# A helical minibinder for the pilot lipoprotein GspS-beta

The surface our binder covers is a stretch of mostly nonpolar side chains, supplied by helices and strands and bordered by charged and polar groups. It belongs to GspS-beta, a pilot lipoprotein of the type II secretion system in Salinivibrio.

Here is the target: MRLVKVLLMTGLGLILSACSSTQHDQAAEAATQRADMIAQLLPMDIEGYSLVRARAQDVIIELTLLEKNAKKAPGQLFSGLERRYCEDNDIRNMLDSGISYTILVRDTRGRQVLKNAIDATGCAS

And here is the starting binder, 67 residues long: DEEEEEEAEAVISSLAAEFRRKLRSIKSSDDDDDDAFVELLFYIQRILNKLNPETFQEFLELLYDDN

Here is the predicted structure of the unmutated complex.
């Protein structure tokens, strides 16, 4: 009887833990895979910005941009990107699954000029 | 299966060609810099949604093999 009670308690705990852990682990794996694929396309230079790094940390994909000779302010760039990411069904599904993007913009001296997140909470606003 | 492999290769080749055309289109539209960079980052995400690590490597090989 002791082994049966232990198995039931262990099984119930495993089910609950596995469900929560599985969703998070799937999101983290997807974020890592996506960041690794993006990183293999870098660097990409467009209109005075350069995307120079993509790296996942847990469920967060951090994209690092250098502001070189850009005409548009980083805040305008971020707002446009957030809108497009929130509007796209496939990207929105990634955000709803728990993945987020952090847009980090630095100037040529390495100073941080913007660091903002695109996530499901922001899209719902 | 040779037919399945040929179909997959054709899809990846089509994605690589589409990516190159999009990059040329974005770079030639240099007066609209806000939209160009946003479009590039958005378009990359859409391409990557159709690929996995293995097919992505094939995509890269085709992308860089173009003269």
């Amino acid at each position: 009887m002791r082994l049966v009670k232990v198995l039931l308690m262990t099984g119930l705990g495993l089910i609950l833990s596995a469900c929560s852990s599985t969703q998070h682990d799937q999101a983290a794996e997807a974020a890592t895979q996506r960041a690794d694929m993006i990183a293999q396309l870098l660097p990409m230079d467009i209109e005075g910005y350069s995307l120079v790094r993509a790296r996942a940390q847990d469920v967060i994909i951090e994209l690092t941009l250098l502001e070189k000779n850009a005409k548009k302010a980083p805040g305008q760039l971020f707002s446009g990107l957030e809108r497009r990411y929130c509007e796209d069904n496939d990207i929105r599904n990634m955000l709803d699954s728990g993945i987020s993007y952090t847009i980090l913009v630095r100037d040529t001296r390495g100073r941080q000029v913007l660091k903002n997140a695109i996530d499901a909470t922001g899209c719902a606003s | 299966d040779e037919e399945e492999e040929e179909e997959a290769e054709a899809v990846i080749s089509s994605l690589a060609a589409e990516f190159r055309r999009k990059l040329r289109s974005i770079k030639s539209s240099d007066d609209d810099d806000d939209d160009a960079f946003v479009e590039l980052l958005f378009y990359i995400q859409r391409i990557l949604n159709k690929l996995n690590p293995e097919t992505f490597q094939e995509f890269l090989e085709l992308l860089y093999d173009d003269n």

The binder's second helix runs from the target's I46, Y49 and L77, past L81 and Y85, to R34. Its third helix lies against the target helix that carries Q33, M37 and Q40.

Each round makes one or more mutations in the incumbent, our best design so far. All the structures and outcomes come from computation, and none from experiment.

1. We begin with L48E. This leucine in the binder's second helix rests against the target's R34, M37 and I38. Predicted affinity falls sharply, and we keep the starting design. No reliable binding pose emerges, but burying a carboxylate against methionine and isoleucine probably costs more than the nearby arginine can repay.

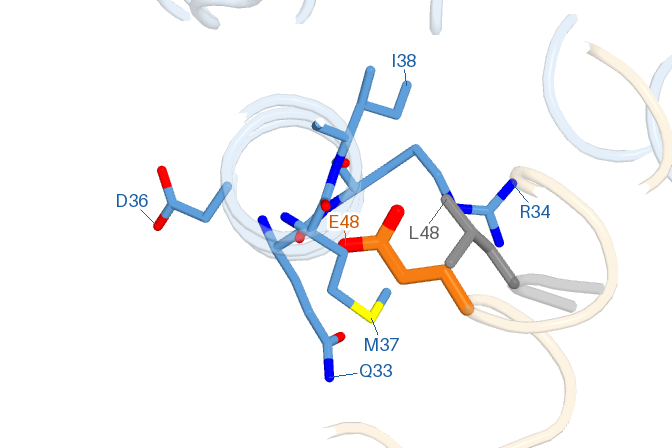
L48E laid onto the earlier pose near target R34, M37 and I38, with the old side chain gray, the new one orange and target residues blue. Here and below, any dashes link polar atoms that lie close in one sampled model; the text follows the consensus of the predictions, so the two can differ.

2. Q45L replaces a binder glutamine that hydrogen-bonds to the target's R34 and Y101 while lying against Y85 and I91. The variant ranks worse and is set aside. Its placement on the target is uncertain. Leucine has similar bulk but no amide, so the lost hydrogen bonds are a likely cause.

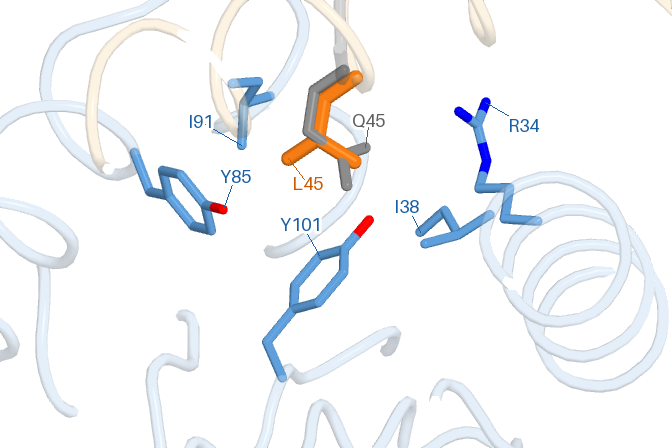
Q45L among target R34, Y85, I91 and Y101.

3. With F42D we change a binder ring that touches the target's R84, D88 and I91. The mutation is expected to hurt, and we drop it. There is no dependable pose to inspect, though aspartate would give up nonpolar contact and bring a negative charge toward the target's D88.

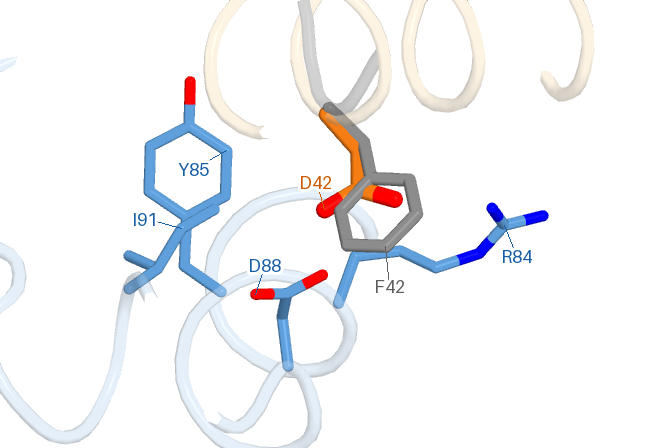
F42D beside target R84, Y85, D88 and I91.

4. This round pairs Q45A with F59D. The binder's Q45 bonds to target R34 and Y101, while its F59, in the third helix, only grazes target L41. Predicted affinity is far lower, and the incumbent stays. The variant finds no convincing pose. Alanine cannot make the glutamine's bonds, and aspartate may disturb the binder's own packing, but we cannot separate the two effects.

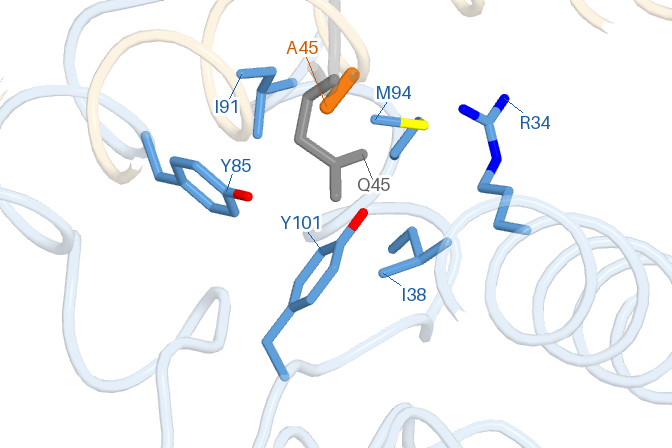
Q45A with target R34, Y85, I91 and Y101.

5. D34N alters an aspartate near the start of the binder's second helix, in contact with the target's K72. Predicted affinity is essentially unchanged, so the aspartate stays. The asparagine just brushes target E47 and K72, which suggests that the charge on this short side chain contributes little here.

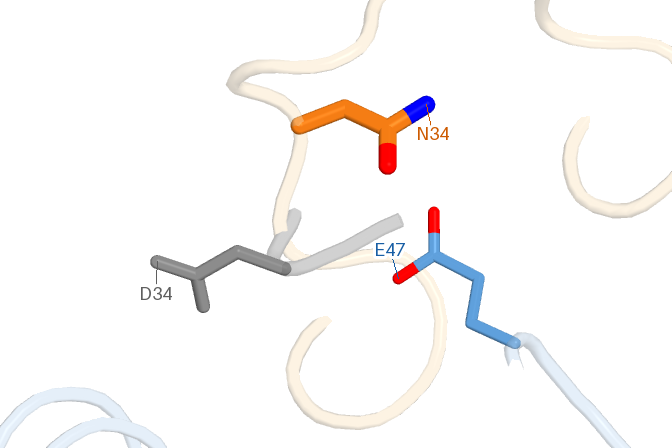
D34N near target E47, with the old binder laid onto the new pose.

6. Now come two mutations in the third helix, P53L and L63I. The proline sits against the target's Q33, and the leucine makes glancing contact with the target's L41. Together they rank worse, and neither is kept. The complex is too uncertain to show why. Replacing a proline at the start of a helix, or adding a beta-branched residue within it, could change how that helix sits.

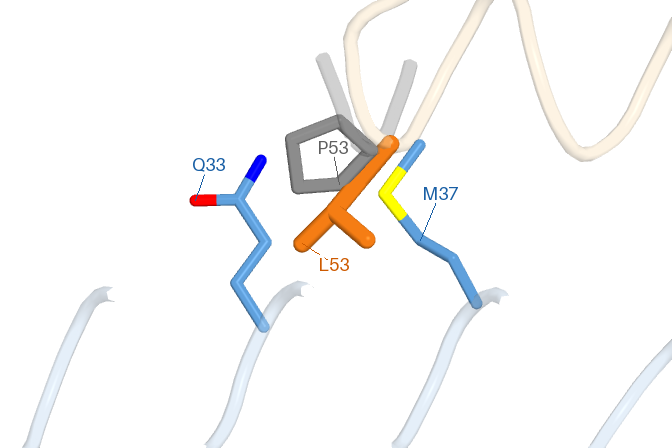
P53L next to target Q33 and M37.

7. Q45M returns us to the binder glutamine that links the target's R34 and Y101. Predicted affinity falls, leaving the incumbent in place. We get no trustworthy pose. Methionine is flexible and close to glutamine in size, so the result hints that filling this space is insufficient without the amide.

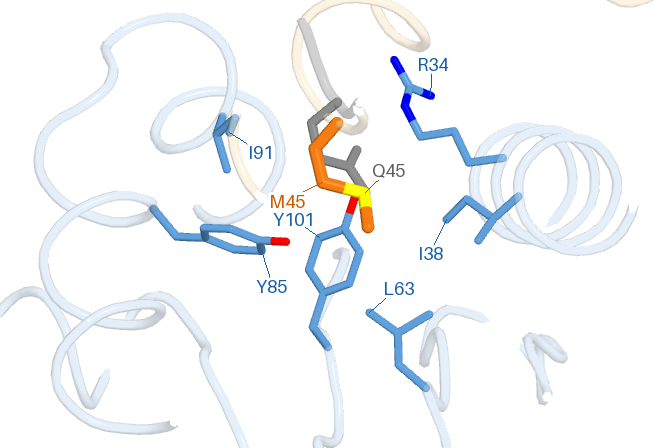
Q45M surrounded by target R34, I38, Y85, I91 and Y101.

8. Here E39K accompanies Q45Y. The binder's E39 forms a salt bridge with target R84, and its Q45 nestles among target Y85, I91 and Y101. The pair ranks far worse and is discarded. With no settled pose, we can only infer that lysine repels the arginine, that tyrosine is too large for the glutamine's site, or both.

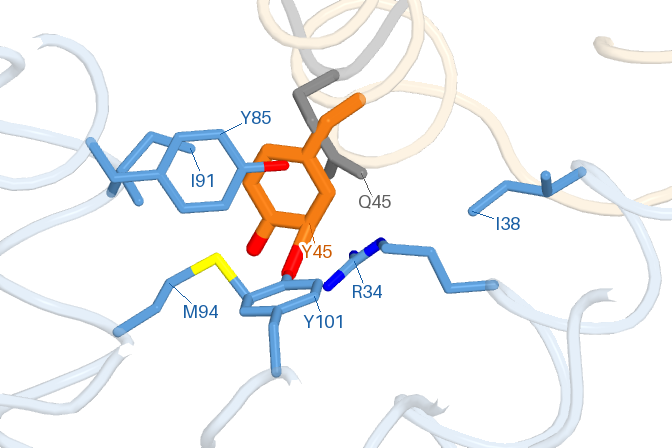
Q45Y with target R34, Y85, I91, M94 and Y101.

9. Next we try N49G and F56N. The binder's N49 hydrogen-bonds to target R34, and its F56 covers target M37, Q40 and L41. The combination is expected to hurt, so we move on without it. Its binding geometry is unresolved. Glycine removes a bonding side chain and tends to loosen helices, while asparagine offers little of the ring's nonpolar surface, so either could be responsible.

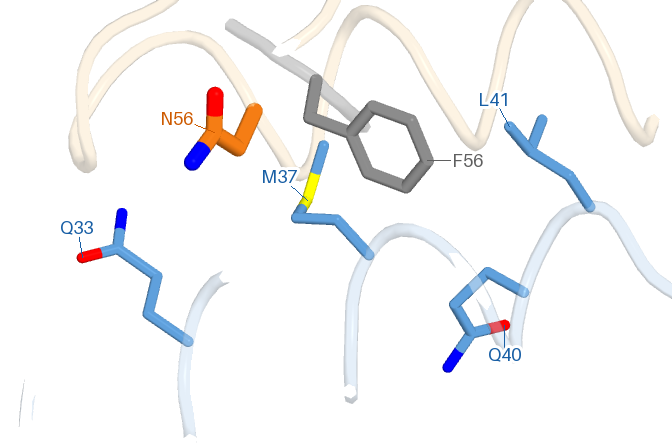
F56N facing target M37, Q40 and L41.

10. F37E and N49H lie toward opposite ends of the second helix. The phenylalanine contacts the target's I46, Y49, L65 and L77, and the asparagine bonds to the target's R34. Predicted affinity is lower, and the starting design remains the incumbent. The variant cannot be placed with confidence. A charge in that hydrophobic patch is a plausible cause, although the histidine may contribute.

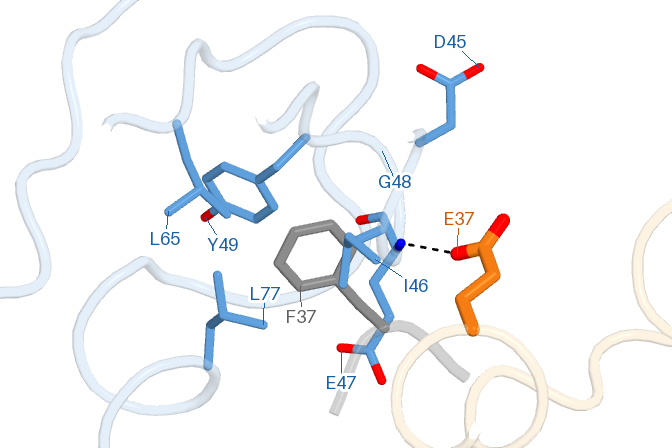
F37E near target I46, Y49, L65 and L77.

11. F42I revisits the binder ring that lies on the target's R84, D88 and I91. Predicted affinity rises, and this variant becomes the incumbent. The isoleucine keeps target R84 and meets Y85, while the binder's P53 gains contact with target M37. A compact hydrophobic side chain may let the helices settle more snugly, which would also fit the outcome with aspartate.

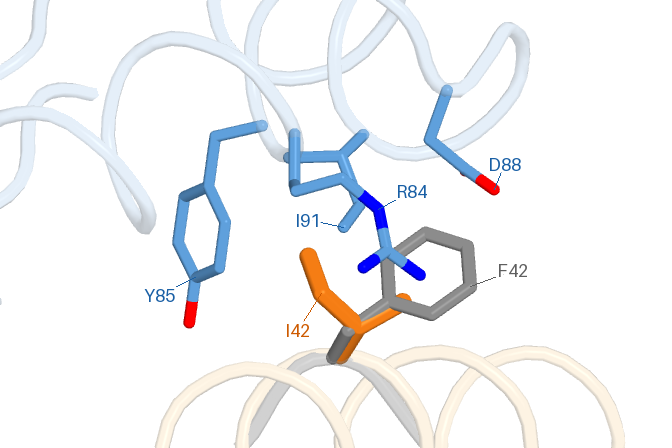
F42I alongside target R84, Y85, D88 and I91.

12. On that background, A36P changes a binder alanine that touches the target's E47. The design ranks about the same, and we retain alanine. Proline makes the same contact. It is probably tolerated because the first turn of a helix does not need the backbone NH that proline lacks.

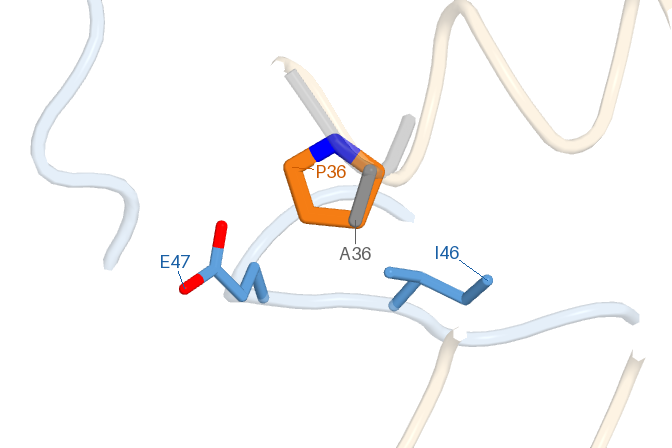
A36P beside target I46 and E47.

13. L41K and I44V affect the middle of the second helix, where the leucine meets target L81 and the isoleucine meets target M44. Predicted affinity falls steeply, so both are rejected. No clear pose is found. Burying lysine's charge seems the likelier problem, but the shorter valine could lose contact as well.

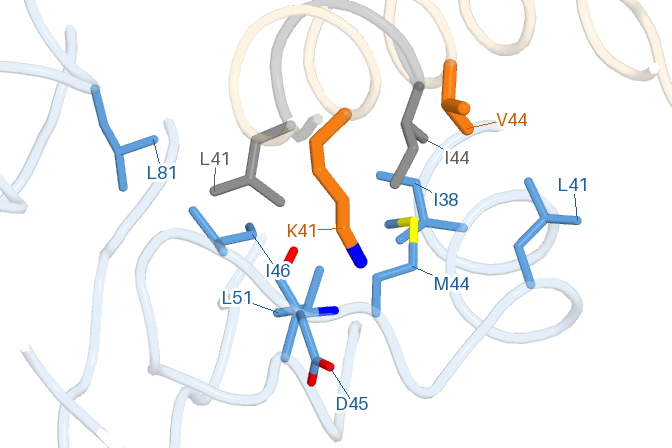
The binder's L41K and I44V among target M44, I46, L51 and L81.

14. F37I replaces a binder ring that, in the incumbent, leans on the target's I46 and L77. This variant ranks far better and takes over, carrying F42I with it. The isoleucine contacts target Y49 and L65. Elsewhere, the binder's K27 reaches target I46 and its D34 meets target Y49 and A70, while its A36 leaves target E47. The smaller, still nonpolar side chain seems to let this end of the binder fit more closely.

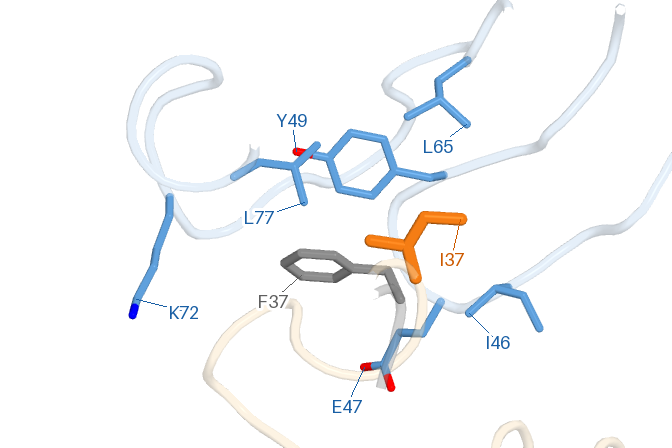
F37I with target I46, Y49, L65 and L77.

15. L48V shortens the binder leucine that lies against target R34, M37 and I38 and here also has a backbone hydrogen bond with R34. Predicted affinity is much lower, and leucine stays. Valine touches the same residues, but that bond is gone. The binder's K27 and D34 also lose their recently gained contacts, although others appear, such as its I37 with target L77. Perhaps valine's shorter reach shifts the whole helix.

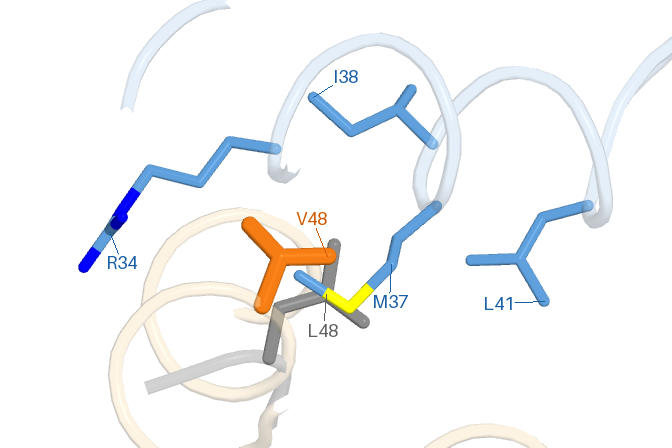
L48V against target R34, M37, I38 and L41.

16. In the third helix, L60M changes a leucine resting on the target's Q40. Predicted affinity holds about steady, and the mutation is not adopted. Methionine adds contact with target L41, while the binder's Y64 loses a hydrogen bond to the backbone of target Q40. The gain and loss may simply cancel.

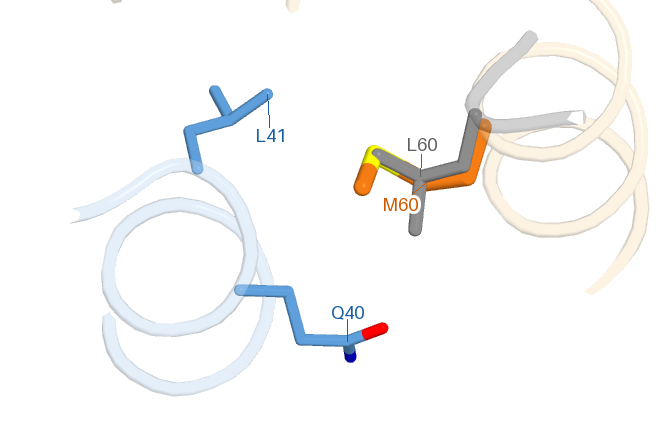
L60M next to target Q40 and L41.

17. D33Q comes together with L41E. The binder's D33 touches target K72, and its L41 sits among target L51, L81 and Y85, with a backbone hydrogen bond to that tyrosine. The pair is expected to hurt badly, so the incumbent stands. No credible pose results. As with lysine, a buried charge at binder position 41 is the natural suspect, though neither substitution is tested alone.

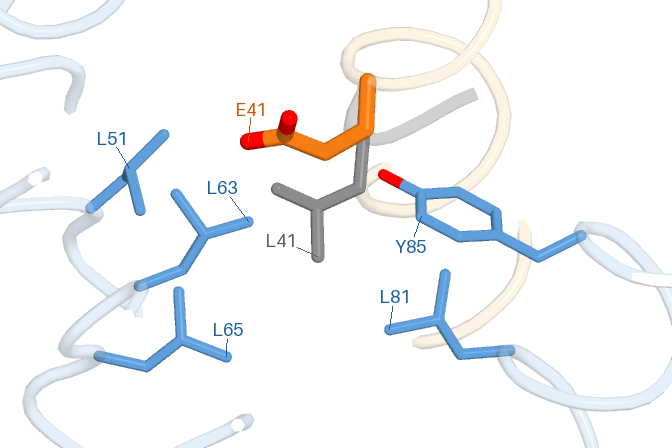
The binder's L41E laid onto the earlier pose, near target L51, L81 and Y85.

18. We turn to D34E and R46E. The binder's D34 contacts target Y49, A70 and K71 and hydrogen-bonds to the backbone of K71 and K72. The binder's R46 forms a salt bridge with target D88. Predicted affinity is higher, and both mutations are kept. The new E34 hydrogen-bonds to target Y49 and touches K72 and L77. The binder's D33 gains target G48 and Y49, and its I37 gains target L77, while its L40, P53 and Y64 lose contacts. Binder E46 now faces a like charge in target D88. The longer reach at position 34 may outweigh that repulsion, but the pair must share the credit.

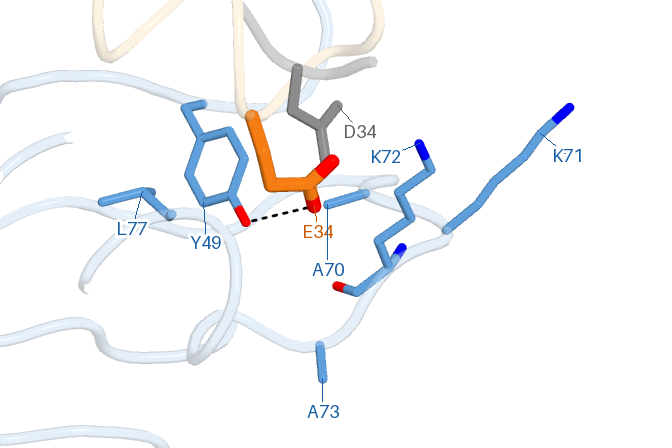
D34E among target Y49, A70, K71, K72 and L77.

The best design overall carries D34E, F37I, F42I and R46E. It ranks far better than the start, and its interface is predicted with confidence.

Its sequence is: DEEEEEEAEAVISSLAAEFRRKLRSIKSSDDDDEDAIVELLIYIQEILNKLNPETFQEFLELLYDDN

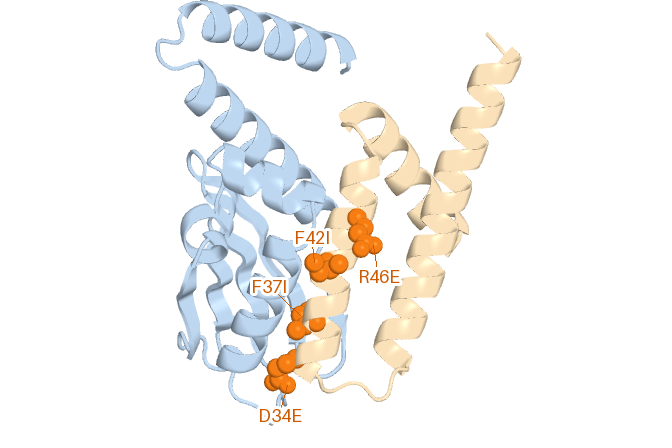
The whole final complex, with the target pale blue, the binder pale orange and the side chains that differ from the start as orange spheres.

So what does this target want from a binder? The predictions favor a helix with a hydrophobic face of carefully sized side chains. Isoleucine is preferred to phenylalanine at binder position 37, against target Y49, L65 and L77, and at position 42, against target R84 and Y85. Smaller is not always favored, however: position 48, over target M37 and I38, ranks far better with leucine than with valine. Leucine also appears to suit position 41, over target L51 and L81.

Within that face, the predictions favor glutamine at binder position 45, bonding to target R34, Y85 and Y101. Around it, the best model has binder E34 bonded to target Y49, binder E39 paired with target R84, binder N49 bonded to target R34, and binder F56 covering target M37 and L41. Support for these choices is less direct, since it comes from paired mutations. Binder positions 36 and 60 show some latitude, and the salt bridge from position 46 looks dispensable.

What the predictions advise against is charge on the hydrophobic face, at binder positions 42 and 48 and probably at 37 and 41, along with shortening the leucine at 48 or trading the amide at 45 for a nonpolar or bulky side chain.